A tyrosine was the only aromatic residue in the largely helical site examined here, on the small subunit of bacterial exodeoxyribonuclease 7. The binder was an antibody Fv, mutated in rounds that each began from the current lead. All structures and binding effects were computed, not measured, and may be mistaken.

Target sequence: MSEKKNEMTFEQAISSLEALVKTLESGELPLEDAMRQYEQGVKLAAYCSKKLNEAKLKIEELKQPHDEAGV

Starting Fv: VH: QVQLVQSGAEVKKPGASVKVSCKASGYTFTNFITHWVRQAPGQGLEWMGWIIIFKGKTNYAQKVQGRVTMTADTSTSTAYMDLRSLRSDDTAVYYCARGGITMPMSVWGQGTTVTVSS VL: DIVMTQTPLSLSVTPGQPASISCKSSQSLLNPIGLIGLYWYLQKPGQPPQLLIYEASYRKSGVPDRFSGSGSGTDFTLKISRVEAEDVGIYYCMQNLGWLPTFGQGTKVEIK

Backbone model:
């Protein structure tokens, strides 16, 4: 429950990454500011990958007909 | 050089609408987010909303939801804020500001004074 | 909405002396990727606001190094190591967690 208060939805994460990439593509930021935004972009991309992997695992879990204790 | 130039002062009556323009220059307009912020006389800053220019997606503060529309014309690099059903407590200086996700509102326009009086 | 509370609301400072402004948020401003969504702005008399500090502690390019930001979680501080006449104005903290920015009330800094 406390995790969900600070979580970023996948769509929020993707939108944030898209907007950040657009800013970096502009080439209009001073180098130090651009490097900081690039660092955040890397973390944001990793977060998006994490959320995709979690969804994949949940889909695989739903394909199982019973829990492991009933095997 | 990066610059945001806003339209001139407006005097309006309650119930009217106002449309403030914000002309961007010196940067790739479509690659940034444009925010609108207002400041009532002697008061602090109040965020009104943003528009992601390349997508046309908007988000508005709850206090002005339903009365505000933010748009952009990419051919003229101009953002607009349209505030309807004006009330006396909408009297403020209205600012546009450019930013991104990690550095929001990094460059500001000069402000547009809107006075709502009967 | 995330509430931002600044203290003090007003400061009178002798030139050359330090100043410190506190900003507290109603919830943590740390997001899942480690970004701290806290920003500081200065509005000089008769001017639009200007960004000083982003992500709690990073100075925007061109901002003098006498300005520093610190803090994490819900407690943040802006320090001015030596206040100069050009530093007078109203300082605002702002949060941008979740794409719904909110500002603190502002702290007016004046020279004695």
């Amino acid at each position: 429950m406390s995790e969900k208060k600070n979580e970023m939805t996948f769509e929020q994460a993707i939108s944030s990454l898209e907007a950040l990439v657009k800013t970096l593509e502009s080439g209009e930021l001073p180098l130090e500011d651009a490097m900081r935004q690039y660092e955040q972009g890397v973390k944001l991309a990793a977060y998006c990958s994490k959320k995709l992997n979690e969804a994949k695992l949940k889909i695989e879990e739903l394909k199982q007909p019973h829990d492991e204790a009933g095997v | 050089q990066v610059q945001l130039v806003q339209s001139g002062a407006e005097v309006k009556k309650p119930g009217a609408s106002v449309k403030v323009s914000c002309k961007a220059s010196g940067y790739t307009f479509t690659n940034f987010i444009t925010h609108w912020v207002r400041q009532a006389p002697g008061q602090g800053l109040e965020w009104m909303g943003w528009i992601i220019i390349f997508k046309g997606k908007t988000n508005y503060a709850q206090k002005v939801q339903g009365r505000v529309t933010m748009t952009a014309d990419t051919s003229t690099s101009t953002a607009y804020m349209d505030l309807r059903s004006l009330r006396s407590d909408d009297t403020a200086v209205y600012y546009c500001a450019r930013g991104g996700i990690t550095m929001p509102m990094s460059v500001w326009g000069q402000g547009t004074t809107v006075t709502v009086s009967s | 909405d995330i509430v931002m509370t600044q203290t003090p609301l007003s400061l009178s400072v002798t030139p050359g002396q330090p100043a410190s402004i506190s900003c507290k948020s109603s919830q943590s401003l740390l997001n899942p990727i480690g970004l701290i969504g806290l920003y500081w702005y200065l509005q000089k008399p008769g001017q639009p606001p200007q960004l000083l500090i982003y992500e709690a502690s990073y100075r925007k390019s061109g901002v003098p190094d006498r300005f520093s930001g610190s803090g994490s979680g819900t407690d943040f501080t802006l320090k001015i190591s030596r206040v100069e006449a050009e530093d007078v104005g109203i300082y605002y903290c702002m949060q941008n967690l979740g794409w719904l920015p909110t500002f603190g009330q502002g702290t007016k800094v004046e020279i004695k």

Numbering is sequential along each chain. H: and L: mark the antibody's heavy and light chains, and unprefixed residues belong to the target.

Round 1 introduced H:T28→E + L:R59→L into CDR-H1 and CDR-L2 of the starting Fv, which could not be placed reliably on the target. The variant ranked worse and was dropped. Its placement was also uncertain, leaving no contacts to explain the result.

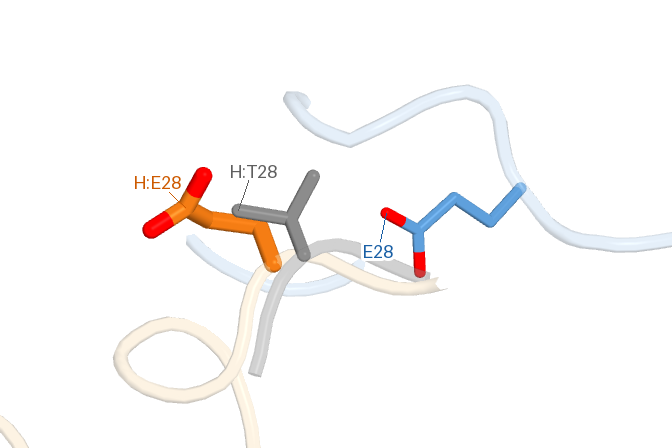
H:T28→E is shown beside E28, with the old side chain gray, the new one orange and the target blue. The close-ups each come from a single predicted structure, whose polar contacts are dashed; the text counts only contacts that most of the models share.

Round 2 tested L:L35→M + L:Y58→D, at CDR-L1 and CDR-L2 positions with no assignable contacts. Predicted binding was about unchanged, and the starting Fv was retained. L:M35 lay against Q40 and L:D58 formed a salt bridge with R36, without evident net benefit.

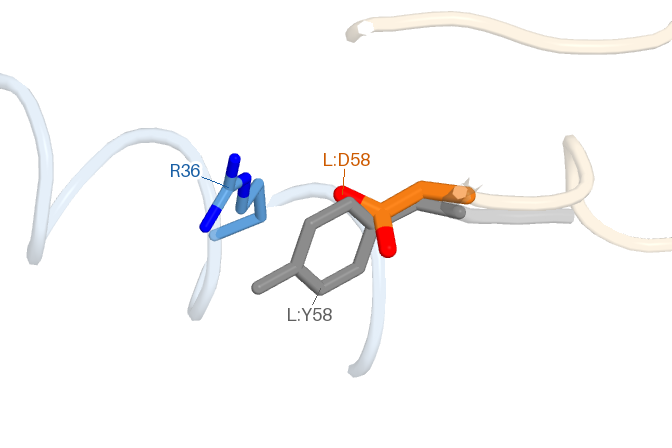
L:Y58→D is shown with R36.

Round 3 made H:N31→A + L:W99→E in CDR-H1 and CDR-L3, where the original contacts were likewise unknown. The pair was predicted to boost binding, and the variant became the current lead. H:A31 rested on K22 and hydrogen-bonded to T23 through its backbone, while L:E99 hydrogen-bonded to Q12. Alanine may have let the loop approach the helix, and glutamate suited the glutamine amide, but their contributions were not separated.

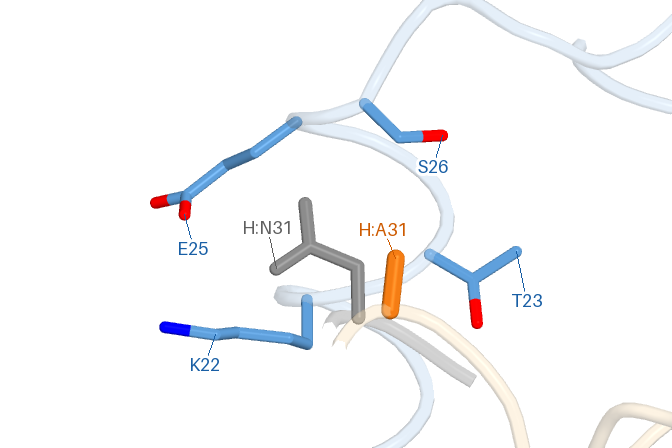
H:N31→A is shown with K22, T23, E25 and S26.

Round 4 altered CDR-H3 with H:G100→A + H:I101→V. The glycine had no stable contact, and the isoleucine covered S16, A19 and L20. Predicted binding was much stronger, and both mutations were carried forward. H:V101 kept the same partners, H:A100 grazed T23 and Q37, and contacts appeared between H:F32 and E28, H:I52 and A19, and H:K57 and S15. A stiffer loop with less bulk against the helix may have seated the heavy chain better.

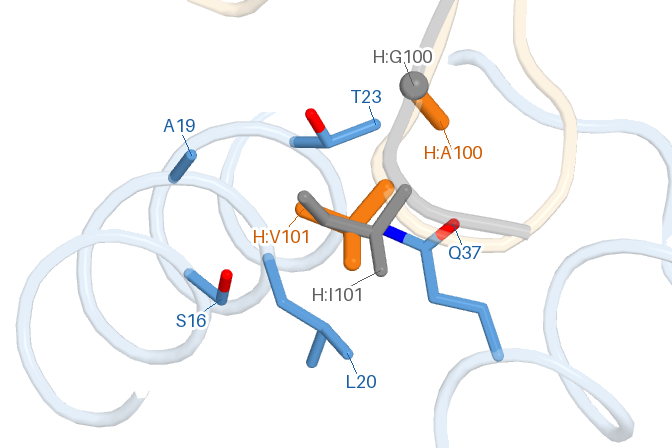
H:G100→A + H:I101→V is shown with S16, A19, L20, T23 and Q37.

Round 5 combined H:V101→L + L:L97→N. The valine sat on S16, A19 and L20, and the CDR-L3 leucine brushed N6. The variant ranked far worse and was discarded. L:N97 still brushed N6, but H:L101 retained only L20, and H:I52 lost A19. This patch may prefer a β-branched side chain, since both valine and isoleucine had spanned it.

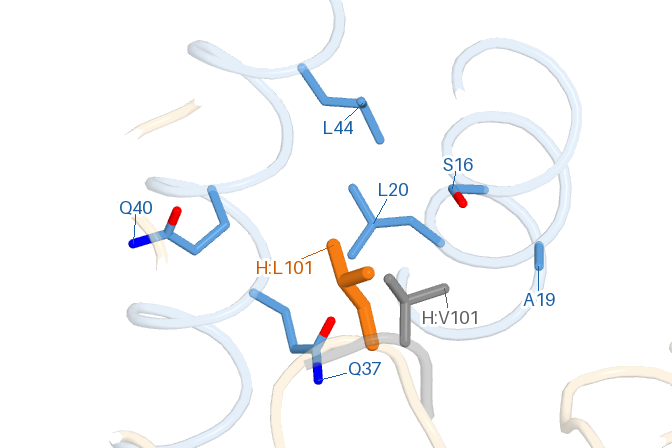
H:V101→L is shown with nearby residues including S16, A19 and L20.

In round 6, L:S61→T + L:E99→D replaced a CDR-L2 serine that touched P30 and hydrogen-bonded to D33, and the glutamate bonded to Q12. The ranking hardly moved, so the current lead stood. Both conservative replacements preserved the hydrogen bonds, which probably explained the tolerance.

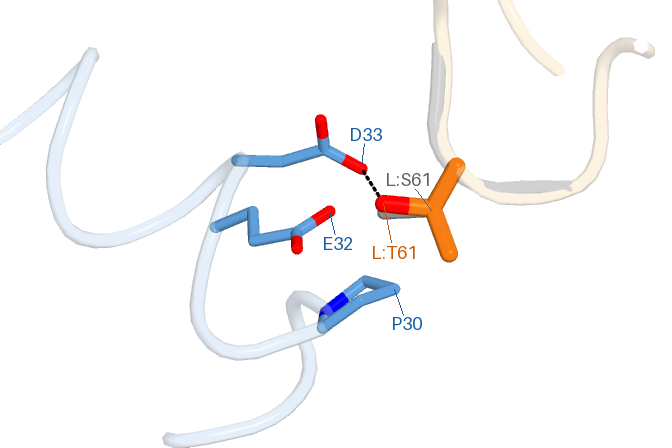
L:S61→T is shown with P30, E32 and D33.

Round 7 introduced H:M103→L + L:S61→Y + L:L100→Q. The CDR-H3 methionine lay against D33, the serine met P30 and D33, and the CDR-L3 leucine had no persistent partner. This variant outperformed the current lead in silico and replaced it. H:L103 reached L29 as well as D33, L:Y61 rested on P30 without the D33 hydrogen bond, and L:Q100 remained unengaged. Better nonpolar packing on the L29–P30 loop was a plausible cause, although no mutation was tested alone.

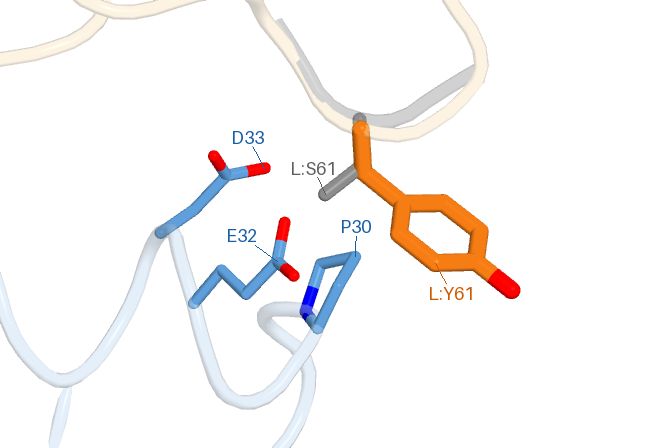
L:S61→Y is shown with P30, E32 and D33.

Round 8 tested L:Y54→D + L:G98→D + L:E99→Q. The framework tyrosine lay across D33 and R36 and hydrogen-bonded to D33, the glycine skimmed K5, and the glutamate bonded to Q12. The set was predicted to diminish binding and was not kept. L:D54 paired with R36 but brought negative charge close to D33, L:D98 had no stable contact, and L:Q99 lost Q12. Repulsion and lost hydrogen bonds probably outweighed the added salt bridging.

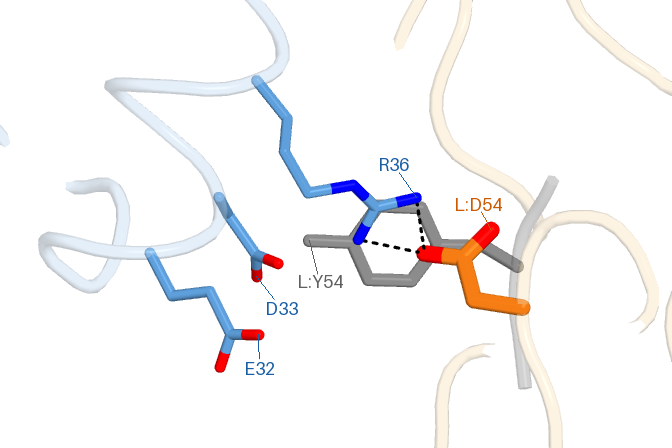
L:Y54→D is shown with E32, D33 and R36.

Round 9 made H:Y27→I + L:I33→F + L:R59→G. The tyrosine and arginine only grazed E28 and D33, respectively, whereas the CDR-L1 isoleucine nestled against K43, L44 and Y47. Predicted binding was much weaker, and the variant was rejected. L:F33 kept those partners and added M8, H:I27 still grazed E28, and L:G59 was unengaged. Losses elsewhere, including H:I52 from A19 and L:Q27 from N6, suggested disturbed seating, but the local contacts did not explain the drop.

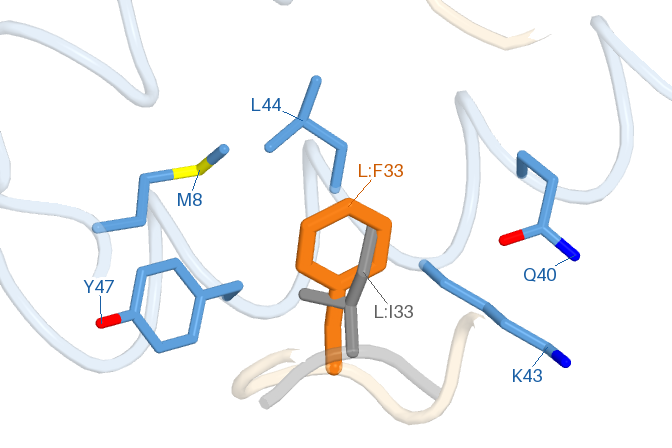
L:I33→F is shown with M8, Q40, K43, L44 and Y47.

In round 10, H:F54→H + L:Y61→P replaced a CDR-H2 ring lying on E18 and K22 and the tyrosine over P30. The variant underperformed in silico and was set aside. H:H54 held only K22, L:P61 met D33 instead of P30, and both H:I33 and H:I52 left A19. The smaller side chains probably covered their patches less well.

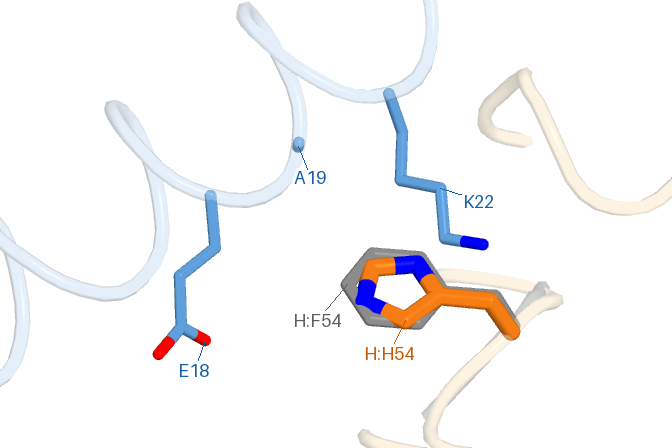
H:F54→H is shown with E18, A19 and K22.

Round 11 combined H:A31→D + L:P32→D + L:E99→W. The alanine engaged K22 and T23, the CDR-L1 proline lay on Y47, and the glutamate bonded to Q12. The variant was predicted to bind far more weakly and was dropped. H:D31 kept its contacts and added S26, while L:D32 hydrogen-bonded to Y47 and the M8 backbone. L:W99 traded Q12 for M8 and S16. That trade, or the cost of stripping water from the aspartates, may have been responsible.

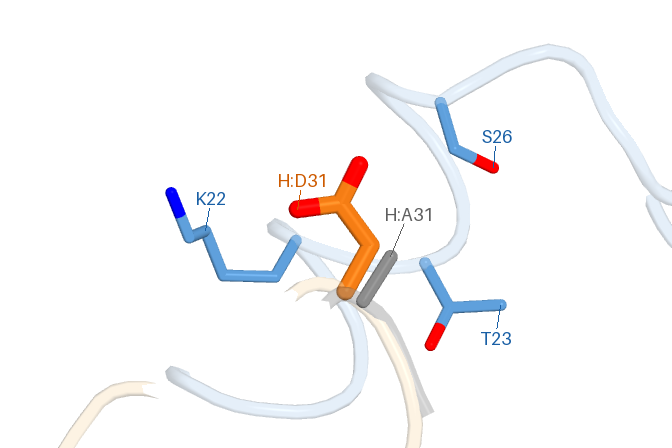
H:A31→D is shown with K22, T23 and S26.

Round 12 applied H:A100→Q + L:E99→N to the alanine that lightly met T23 and Q37 and the glutamate bonded to Q12. The pair ranked far worse and was not retained. H:Q100 pressed against T23, L29 and Q37, but H:V101 lost A19, and L:N99 only skimmed Q12. Glutamine may have crowded CDR-H3 out of position, compounding the lost hydrogen bond.

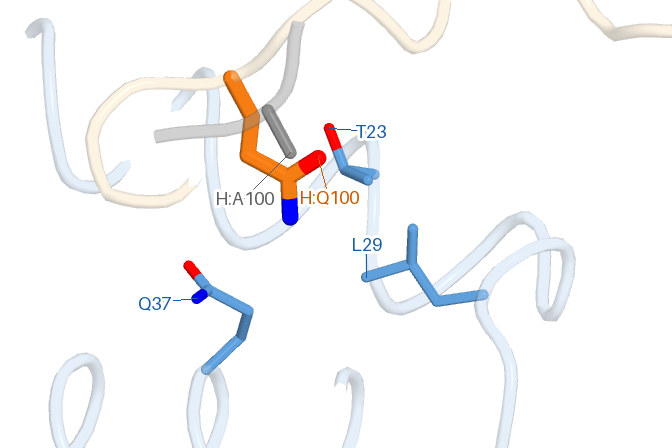
H:A100→Q is shown with T23, L29 and Q37.

Round 13 tested H:F32→N + H:K55→N + H:K57→H. The CDR-H1 phenylalanine covered T23, E28 and L29. In CDR-H2, H:K55 formed a salt bridge with E18, and H:K57 paired with E11 and hydrogen-bonded to S15. The mutations were predicted to diminish binding sharply and were discarded. The Fv could no longer be placed reliably, plausibly because aromatic packing and complementary charges were removed together.

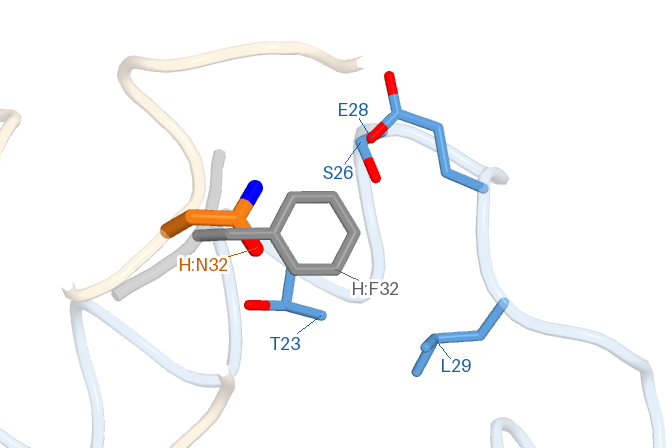
H:F32→N is shown with T23, S26, E28 and L29.

Round 14 introduced H:Y27→R + H:L103→H + L:Y54→Q. Beforehand, H:Y27 brushed E28, H:L103 lay on L29 and D33, and L:Y54 engaged D33 and R36. Predicted binding was weaker, leaving the current lead in place. The Fv shifted, H:H103 met L20 instead, and neither H:R27 nor L:Q54 found a steady partner. The polar replacements may have loosened the packing around D33.

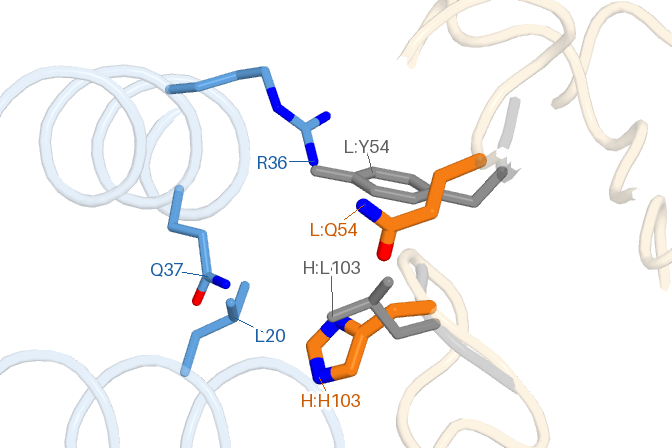
H:L103→H + L:Y54→Q is shown with L20, R36 and Q37, the old binder overlaid on the new pose.

Round 15 made L:Q27→F + L:Y54→F + L:E55→K. The glutamine hydrogen-bonded to N6, the tyrosine engaged D33 and R36, and the glutamate grazed R36 and Q40. The variant ranked worse and was rejected. L:F27 and L:F54 lay against N6 and R36, respectively, without hydrogen bonds, and L:K55 had no stable contact. This was consistent with a role for the tyrosine hydroxyl, although lysine near R36 may also have been unfavorable.

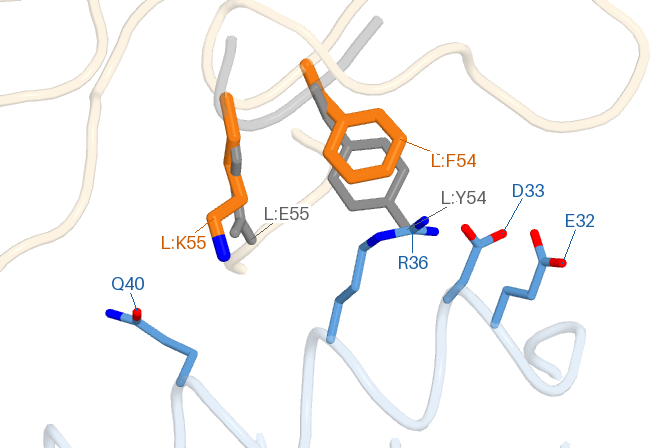
L:Y54→F + L:E55→K is shown with E32, D33, R36 and Q40.

In round 16, H:F54→N + L:Y54→D replaced the ring on E18 and K22 and the ring on D33 and R36. The pair underperformed in silico and was not kept. In a shifted pose, H:N54 scarcely reached E18, while L:D54 paired with R36 and hydrogen-bonded to Q40. CDR-H1 lost hydrogen bonds to T23 and E28, suggesting that the rings had helped orient the Fv.

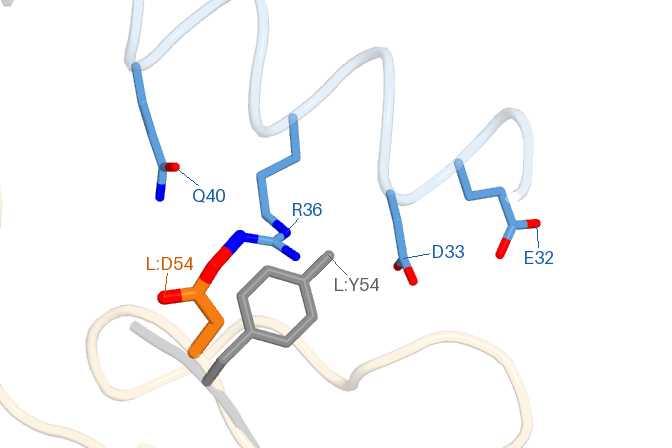
L:Y54→D is shown with E32, D33, R36 and Q40.

Round 17 combined H:F32→V + H:F54→N + L:P32→G. H:F32 covered T23, E28 and L29, H:F54 lay on E18 and K22, and L:P32 met Y47. The variant was predicted to bind much more weakly and was discarded. The Fv moved, leaving H:V32 grazing A19, H:N54 grazing S15 and E18, and L:G32 unengaged. Losing nonpolar surface at several points was the likely cause.

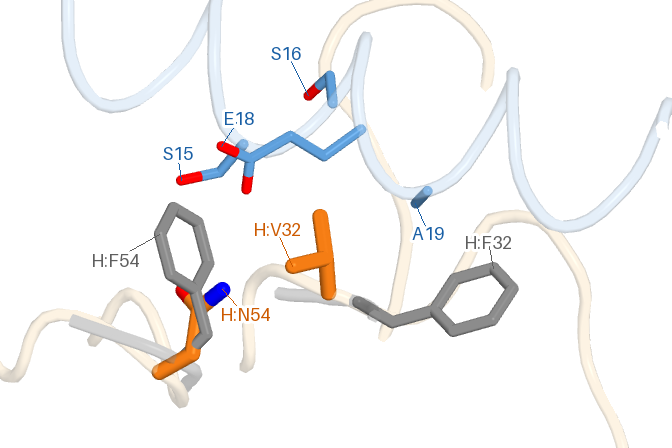
H:F32→V + H:F54→N is shown with S15, S16, E18 and A19, the old binder overlaid on the new pose.

The best design overall came from round 7 and carried H:N31→A + H:G100→A + H:I101→V + H:M103→L + L:S61→Y + L:W99→E + L:L100→Q. It ranked far better than the starting Fv, and its interface was predicted with moderate confidence.

Final Fv: VH: QVQLVQSGAEVKKPGASVKVSCKASGYTFTAFITHWVRQAPGQGLEWMGWIIIFKGKTNYAQKVQGRVTMTADTSTSTAYMDLRSLRSDDTAVYYCARGAVTLPMSVWGQGTTVTVSS VL: DIVMTQTPLSLSVTPGQPASISCKSSQSLLNPIGLIGLYWYLQKPGQPPQLLIYEASYRKYGVPDRFSGSGSGTDFTLKISRVEAEDVGIYYCMQNLGEQPTFGQGTKVEIK

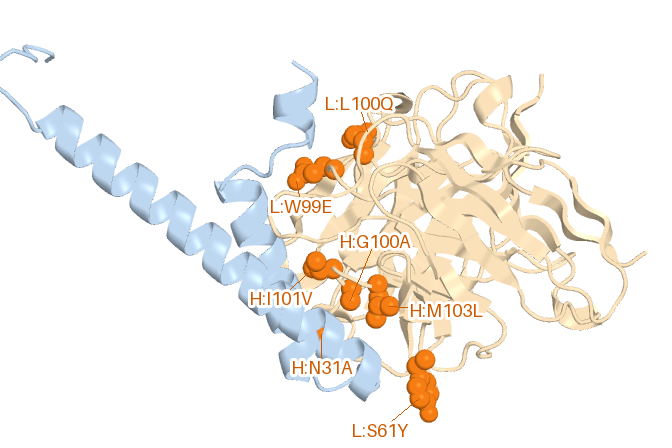
The final complex is shown with the target pale blue, the binder pale orange and side chains differing from the start as orange spheres.

Because mutations were always grouped, preferences at single positions remained inferences. The predictions favored compact residues against the S16–T23 helix, namely H:A31, H:A100 and H:V101. Around them, they favored nonpolar or aromatic packing, with H:F32 and H:L103 on L29, H:F54 on E18 and K22, L:Y61 on P30, and L:P32 and L:I33 on Y47. The preferred polar partners were L:Y54 for D33, an acidic residue at L:99 for Q12, and H:K55 and H:K57 for E18 and E11. The predictions argued against extra bulk at H:100 or L:33, leucine at H:101, aspartate at L:54, and exchanging interface rings for small polar side chains, even where a new salt bridge formed.